# Minibinder swaps against a YbaB/EbfC family nucleoid-associated protein

Target sequence: MANMVEMMKQMKQLKKMQKELKRKVVTAASPDGAVTVEARGDMSIKSVEIAPEALTSMDAKRLSDMVTRTVNSAMDSAKKAAAGDMSKLAGSAGLGSMFGGQ

Starting binder: LEEFYREYKRIIKRNPGNEEKAIEELEKLVDRVMDEMIREVEKEHGDSEEAKEDAKIIREFGKVLLKMLKIATKIKANDAAKKKKKKSH

Backbone model:
Amino acid sequence: MANMVEMMKQMKQLKKMQKELKRKVVTAASPDGAVTVEARGDMSIKSVEIAPEALTSMDAKRLSDMVTRTVNSAMDSAKKAAAGDMSKLAGSAGLGSMFGGQ
Amino acid sequence: LEEFYREYKRIIKRNPGNEEKAIEELEKLVDRVMDEMIREVEKEHGDSEEAKEDAKIIREFGKVLLKMLKIATKIKANDAAKKKKKKSH
């Protein structure tokens, strides 16, 4: 039986972790800067920006492939950032076995 | 807590690269454990104000815990699948 006071304390720490992950933003861009993607530590997409000249210099298939590659790159970066933060925050709250790498 | 962690690990292991199914199983696990805790509180305290308040805390904890576990599951499930592929070049 969990102590209700300890459960509320753990819930406060989980909410803090959640806010920290959502605040974490990583950016990926295609090599020419035509596509820029921002991803959050909670594994959501914040934004996708396409340079106007990309719409006239690429056909839809090439642009779509570039967006896909850039999104995947942003998500990989977000995973790495989130994994590091989650391990640190969970360790300090005694939740490392659930959320950490161990 | 240890039993929950063991079940969570089993869910991750049996759903490599399939985060949707892992999340579905995780939702059922969290719901089941929270419902069991609520039933224990109701058994001890009946329909008292203390039991009602404890049940609310348990439900809120389950919601917050599930949100965080979903993020962790997305990271761990995708990582395992990617590591197998990357090692093979």
């Amino acid at each position: 039986m969990a102590n209700m006071v300890e459960m509320m304390k753990q819930m406060k720490q989980l909410k803090k972790m959640q806010k920290e992950l959502k605040r974490k933003v990583v950016t990926a861009a295609s090599p020419d800067g035509a596509v820029t993607v921002e991803a959050r530590g909670d594994m959501s997409i914040k934004s996708v920006e396409i340079a106007p000249e990309a719409l006239t210099s690429m056909d839809a298939k090439r642009l779509s492939d570039m967006v896909t590659r850039t999104v995947n790159s942003a998500m990989d970066s977000a995973k790495k950032a989130a994994a590091g933060d989650m391990s640190k925050l969970a360790g300090s709250a005694g939740l490392g076995s659930m959320f950490g790498g161990q | 807590l240890e039993e929950f962690y063991r079940e969570y690990k089993r869910i991750i292991k049996r759903n490599p690269g399939n985060e949707e199914k892992a999340i579905e199983e995780l939702e059922k696990l969290v719901d089941r454990v929270m419902d069991e805790m609520i039933r224990e509180v109701e058994k001890e305290h009946g329909d008292s104000e203390e039991a009602k308040e404890d049940a609310k805390i348990i439900r809120e904890f389950g919601k917050v815990l599930l949100k965080m576990l979903k993020i962790a599951t997305k990271i761990k499930a995708n990582d395992a699948a990617k590591k197998k592929k990357k090692k093979s070049h």

Every structure and binding outcome described here was computed rather than measured.

## Asn78→Phe/Lys82→Gln

In the binder's third helix, Asn78 lay against target Lys79, and Lys82 formed a salt bridge with target Asp76. Swapping both was predicted to stabilize the complex, and this candidate became the incumbent. Phe78 packed on target Met43, Met75 and Asp76, while Gln82 only grazed target Asn72. The old salt bridge disappeared, but binder Asp79 formed another with target Lys79. Covering two methionines with an aromatic ring probably helped, although neither swap was tested alone.

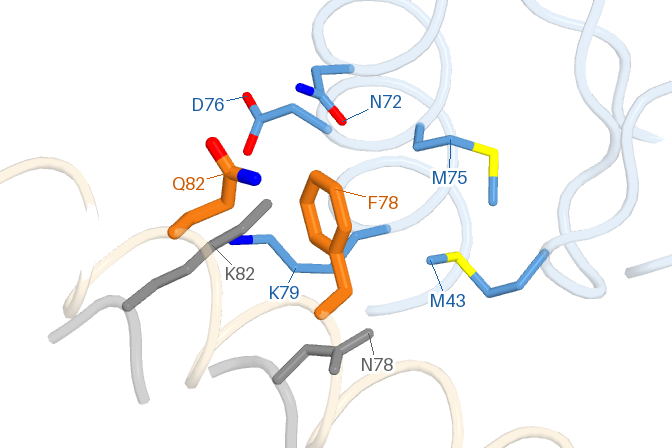
Asn78→Phe/Lys82→Gln near target Met43, Asn72, Met75, Asp76 and Lys79, with old side chains gray, new ones orange and target residues blue. In every panel, a dashed line is a polar contact in that particular model; the discussion ignores those that don't recur across predictions.

## Phe4→Tyr/Lys9→His/Gln82→Tyr

In the binder's first helix, Phe4 touched target Met98 and Lys9 hydrogen-bonded to target Gln102; Gln82, in the third, skimmed target Asn72. The combination was predicted to be severely damaging. None of the new residues held a steady contact, and the binder shifted, pulling its Phe78 off target Met43 and Met75. Losing that packing may explain the result.

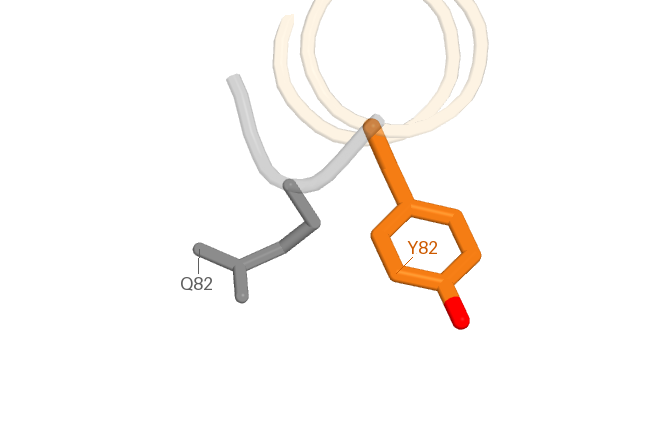
Gln82→Tyr, with the old binder laid onto the new pose and no target residue close enough to draw.

## Glu50→Trp/Met68→Gln/Phe78→Pro

All three swaps fell in the third helix. Glu50 had no steady partner, Met68 reached target Leu14, Met17, Gln18, Leu21, Met86 and Phe99, and Phe78 covered target Met43, Met75 and Asp76. The candidate was predicted to destabilize the complex greatly, and no reliable binding arrangement emerged. Proline was a likely culprit, since it removes the ring and interrupts helical hydrogen bonding.

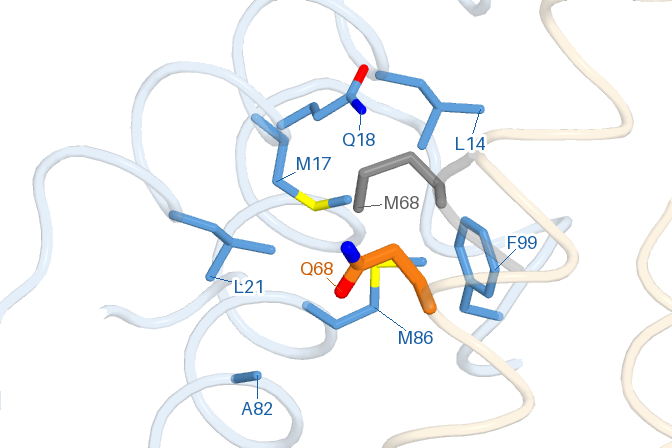
Met68→Gln with target Leu14, Met17, Gln18, Leu21, Ala82, Met86 and Phe99.

## Lys9→Phe/Lys67→Gly/Met68→Asp

Binder Lys9 bonded to target Gln102, Lys67 rested on target Gln18, and Met68 filled the largely hydrophobic patch around target Leu14. These swaps were predicted to be tolerated, and the incumbent stayed. Asp68 touched target Leu14 and Leu89 and hydrogen-bonded to Gln18, which Gly67 hardly reached; Phe9 found no lasting partner. Methionine's wide reach seemed dispensable, at least alongside Gly67.

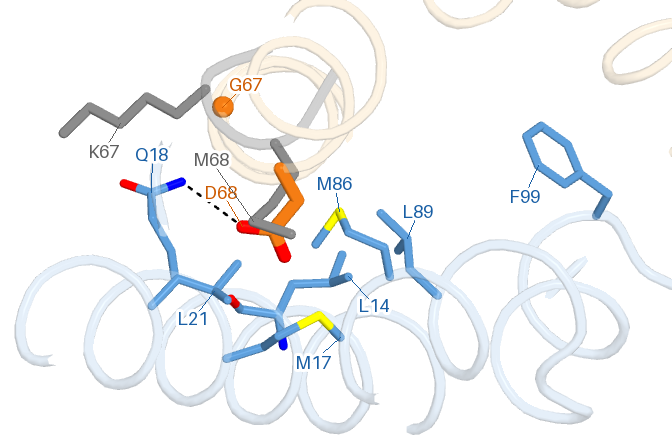
Met68→Asp and Lys67→Gly among target residues including Leu14, Gln18 and Leu89.

## Ile58→Thr/Leu65→Phe/Asp79→Asn

Along the third helix, Ile58 contacted target Met4 and Met7, Leu65 met target Leu14, and Asp79 paired with target Lys79. Their replacement was predicted to be damaging. Phe65 added target Met98 and Phe99, but Thr58 kept only Met7, and Asn79 traded the salt bridge for a hydrogen bond to target Gln102. Binder Phe78 also left both its methionines, so the losses plausibly outweighed the added packing.

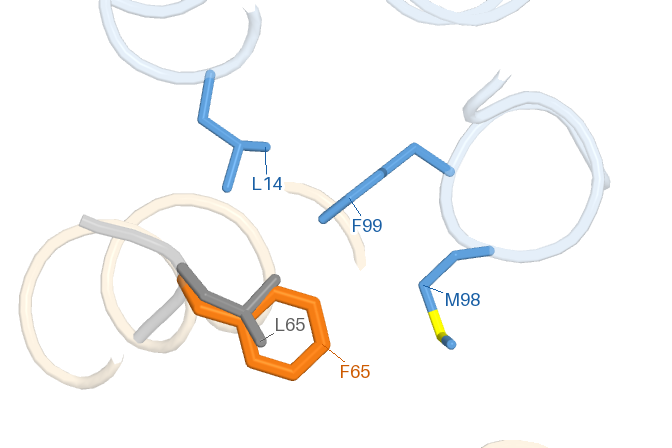
Leu65→Phe beside target Leu14, Met98 and Phe99.

## Tyr5→Lys/Tyr8→Phe/Lys9→Phe

These first-helix residues faced the target's C-terminal tail: Tyr5 engaged Ser97, Met98 and Gln102, Tyr8 brushed Met98, and Lys9 bonded to Gln102. The predicted effect was neutral, leaving the incumbent in place. Lys5 hydrogen-bonded to target Ser97 and the Gly94 backbone, Lys5 and Phe8 packed on target Met98, and Phe9 grazed it. The tail apparently accepted different partners about equally well.

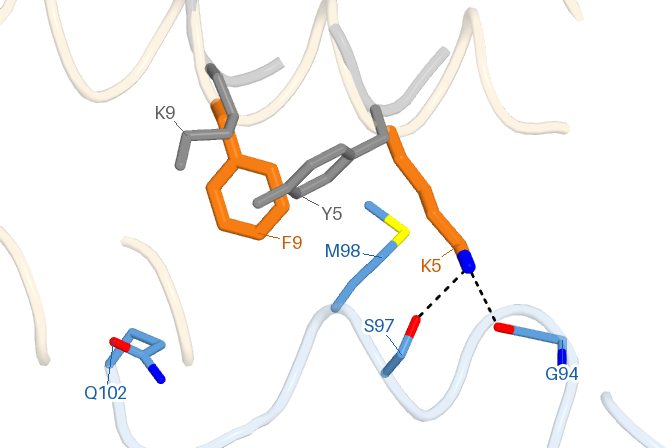
Tyr5→Lys and Lys9→Phe near target Gly94, Ser97, Met98 and Gln102.

## Lys9→Asp/Glu50→Lys

Two binder charges were reversed, at Lys9, which contacted target Gln102, and Glu50, which held nothing steadily. Both together were predicted to be tolerated, without displacing the incumbent. Neither new residue engaged the target, and binder Phe4 and Tyr5 lost contacts with target Met98 and Ser97, respectively. Those tail contacts therefore seemed to contribute little.

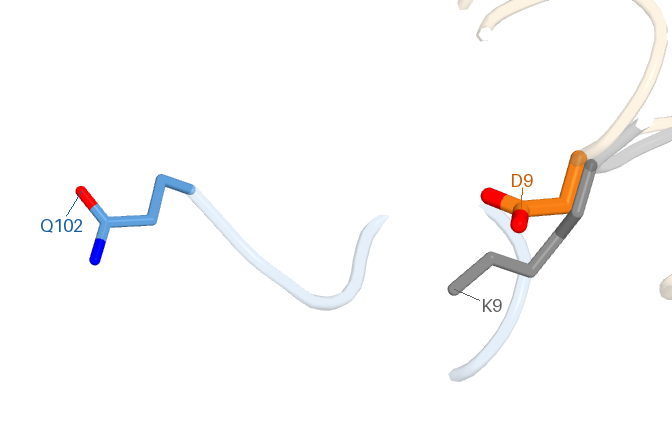
Lys9→Asp with target Gln102.

## Tyr8→Ile/Met68→Ile/Ile71→His

Binder Tyr8 lightly touched target Met98, Met68 spanned the patch around target Leu14, and Ile71 sat on target Leu21 and Asp42. This candidate was predicted to destabilize the complex. Ile8 packed on target Met98, and Ile68 retained only Leu14, Met17 and Gln18. His71 kept its predecessor's partners, adding target Met86 and a hydrogen bond to the Gly41 backbone. A polar ring may have suited Leu21 poorly, but the contacts gave no clear explanation.

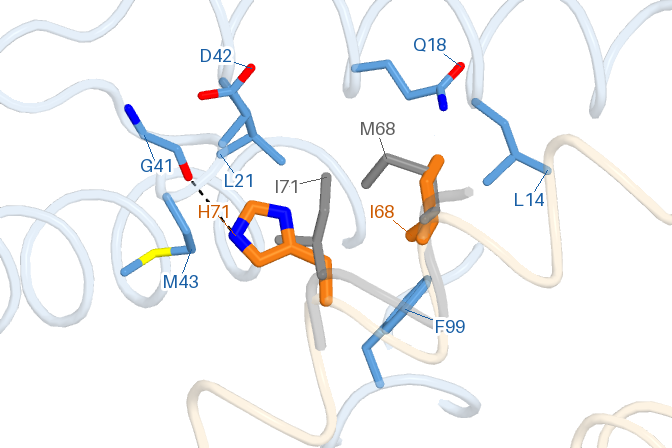
Met68→Ile and Ile71→His among target residues including Leu14, Gln18, Leu21, Gly41 and Asp42.

## Ile58→Phe/Ile71→Arg

Two third-helix isoleucines were swapped, Ile58 from against target Met4 and Met7 and Ile71 from against target Leu21 and Asp42. The prediction was heavily damaging, with no dependable placement of the binder. The ring may have crowded the methionines, or arginine may have brought charge too near Leu21.

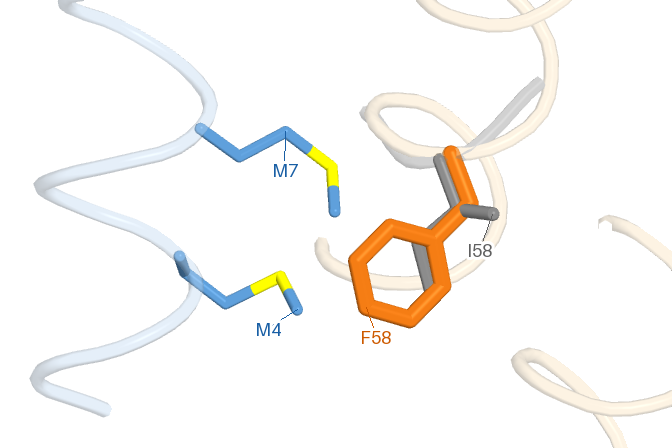
Ile58→Phe laid onto the earlier design's pose, beside target Met4 and Met7.

## Glu20→Ala/Lys67→Gly/Met68→Val

Glu20, in the binder's second helix, had no regular target contact; Lys67 leaned on target Gln18, and Met68 stretched across target Leu14 and its neighbours. The swaps were predicted to be advantageous, giving a new incumbent. Val68 packed on target Leu14 and Leu89, and binder Ile75 gained target Met86. Ala20 stayed clear of the target, and Gly67 skimmed Gln18. Valine probably suited the two leucines better than aspartate had alongside Gly67, though the candidates also differed elsewhere.

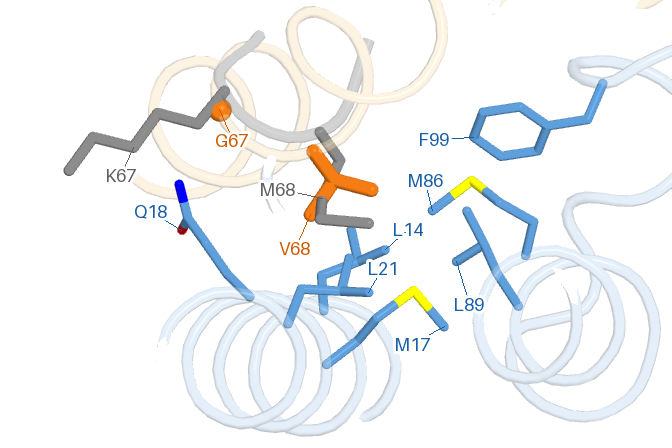
Met68→Val and Lys67→Gly among target residues including Leu14, Gln18, Met86 and Leu89.

## Glu60→Ile/Leu65→Pro/Gln82→Asp

Binder Glu60 packed on target Met11 and formed a salt bridge with Lys15. Leu65 lightly touched target Leu14, Leu95 and Met98, and Gln82 brushed target Asn72. The candidate was predicted to destabilize the complex severely and yielded no trustworthy arrangement. Proline in the middle of the main binding helix was the likeliest cause, perhaps compounded by removing the charge opposite Lys15.

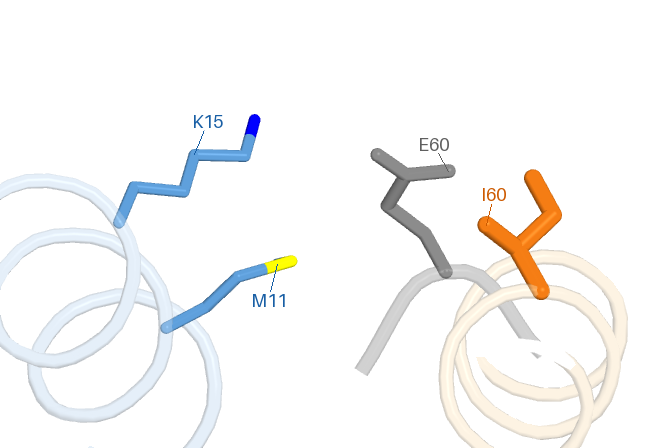
Glu60→Ile laid onto the earlier design's pose, near target Met11 and Lys15.

## Tyr5→Arg/Phe61→His/Ala72→Gly

Binder Tyr5 now rested on target Phe99, Phe61 covered target Met7, Met11 and Leu14, and Ala72 just reached target Met86. Changing all three was predicted to be damaging. His61 lost Leu14 but hydrogen-bonded to target Gln10, Arg5 engaged target Gly94, Leu95 and Met98, and Gly72 made only glancing contacts. Histidine probably matched the methionines less well than phenylalanine, and another glycine may have loosened the helix.

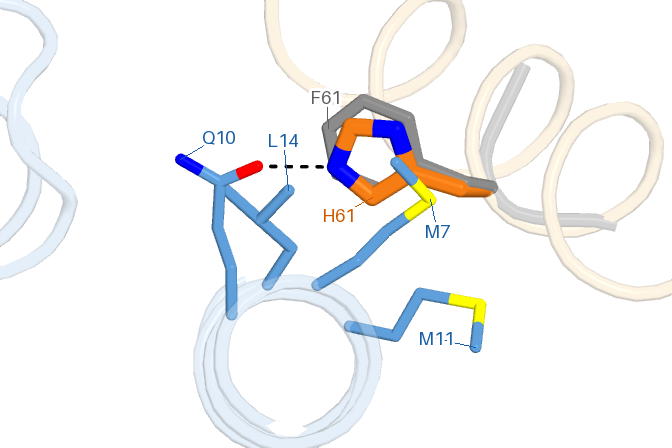
Phe61→His with target Met7, Gln10, Met11 and Leu14.

## Phe4→Leu/Ile58→Val/Leu65→Ile

Binder Phe4 no longer had a steady partner, Ile58 lay on target Met4 and Met7, and Leu65 grazed target Leu14, Leu95 and Met98. These chemically conservative swaps were predicted to be strongly damaging. Val58 kept both methionines, Ile65 brushed only Leu14, and Leu4 stayed out of contact. Such small differences did not explain the loss; the binder's own packing may have suffered.

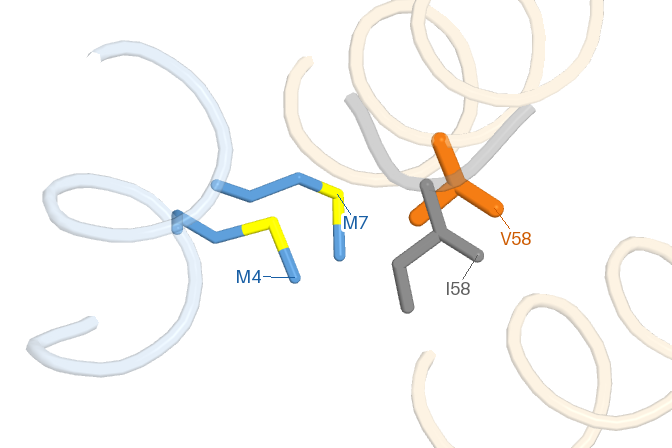
Ile58→Val against target Met4 and Met7.

## Asp54→Glu/Ala72→Val/Gln82→Phe

In the third helix, Asp54 touched target Met4, while Ala72 and Gln82 skimmed target Met86 and Asn72, respectively. Enlarging them was predicted to destabilize the complex. Glu54 kept Met4, Val72 reached target Phe99, and Phe82 packed on Asn72, but binder Ile75 lost target Met86. The added bulk may have disturbed the neighbouring fit.

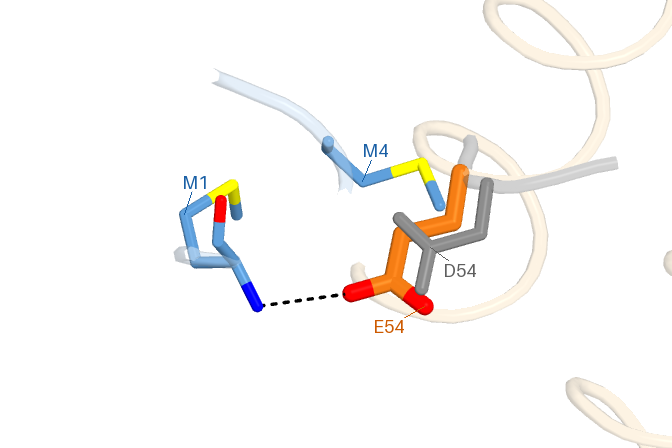
Asp54→Glu beside target Met1 and Met4.

## Glu60→Trp/Val64→Met/Lys74→Val

Binder Glu60 contacted target Met11 and Lys15, Val64 nestled among target Met11, Leu14 and Lys15, and Lys74 lay along target Met43. The predicted result was highly damaging, and the binder could not be placed with confidence. Two larger side chains a helical turn apart may have crowded Met11, and the salt bridge to Lys15 was no longer possible.

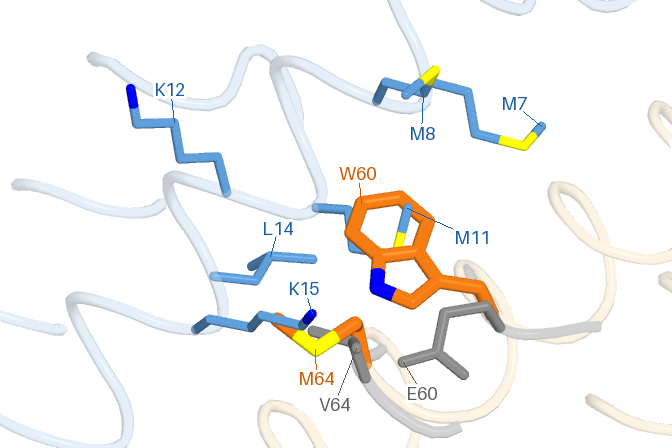
Val64→Met and Glu60→Trp laid onto the earlier design's pose, near target residues including Met11, Leu14 and Lys15.

## Tyr5→Lys/Val33→Thr/Lys85→Met

Binder Tyr5 packed on target Phe99, Val33 in the second helix had no steady target contact, and Lys85 near the C-terminus grazed target Asn72. This set was predicted to stabilize the complex and became the incumbent. None of the new residues held the target, but binder Met37 gained target Phe99. The benefit was perhaps indirect, and no single swap could be credited.

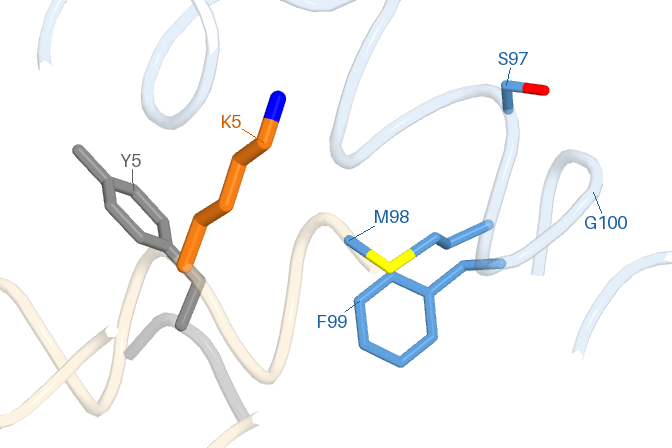
Tyr5→Lys near target Ser97, Met98, Phe99 and Gly100.

## Leu1→Tyr/Glu2→Gln/Phe78→Arg

At the binder's N-terminus, Leu1 touched target Leu95 and Phe99, and Glu2 had no stable partner. Phe78 covered target Met43, Asn72, Met75 and Asp76. The candidate was predicted to be very damaging, so the incumbent remained. Tyr1 packed on target Met98 instead, Gln2 stayed free, and Arg78 touched only target Met75 and Lys79. Replacing a ring on the methionines with a positive charge beside lysine probably contributed.

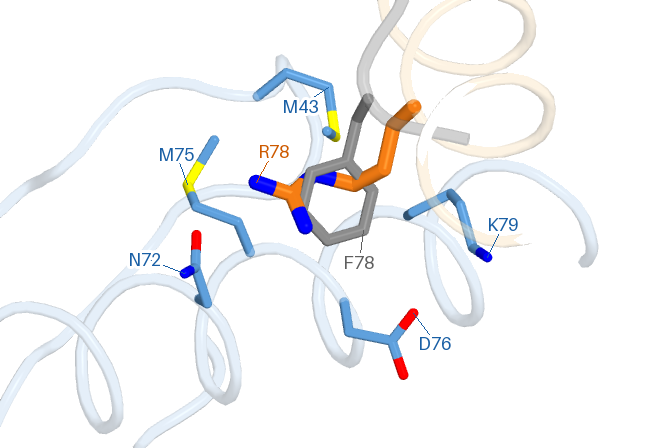
Phe78→Arg with target Met43, Asn72, Met75, Asp76 and Lys79.

## The final design and the target's preferences

The best design overall carried Tyr5→Lys/Glu20→Ala/Val33→Thr/Lys67→Gly/Met68→Val/Asn78→Phe/Lys82→Gln/Lys85→Met. It was predicted to be far more advantageous than the start, with a confidently modelled interface.

Final binder: LEEFKREYKRIIKRNPGNEAKAIEELEKLVDRTMDEMIREVEKEHGDSEEAKEDAKIIREFGKVLLGVLKIATKIKAFDAAQKKMKKSH

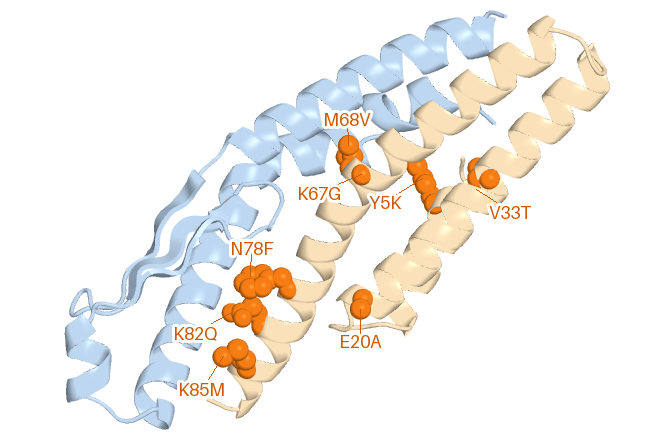
The whole final complex, with the target pale blue, the binder pale orange and side chains differing from the start as orange spheres.

The predictions favored an unbroken third helix laying hydrophobic side chains along the target's methionines and leucines. At one end, binder Ile57, Ile58 and Phe61 covered target Met4, Met7, Met8 and Met11. In the middle, Val64, Leu65 and a compact Val68 surrounded target Leu14. Farther along, Ile71 met target Leu21, Ile75 met Met43 and Met86, and aromatic Phe78 covered Met43 and Met75. Acidic residues were favored at binder positions 60 and 79, near target Lys15 and Lys79, although only the latter salt bridge persisted in the final model. First-helix positions 5 and 9, facing the target's tail, were more permissive.

Because swaps always came in groups, the cautions remained inferences. The predictions disfavored proline in the third helix, polar or charged replacements at binder positions 61, 71 and 78, extra bulk at 60 and 64, and every replacement tried for Ile58 or Leu65.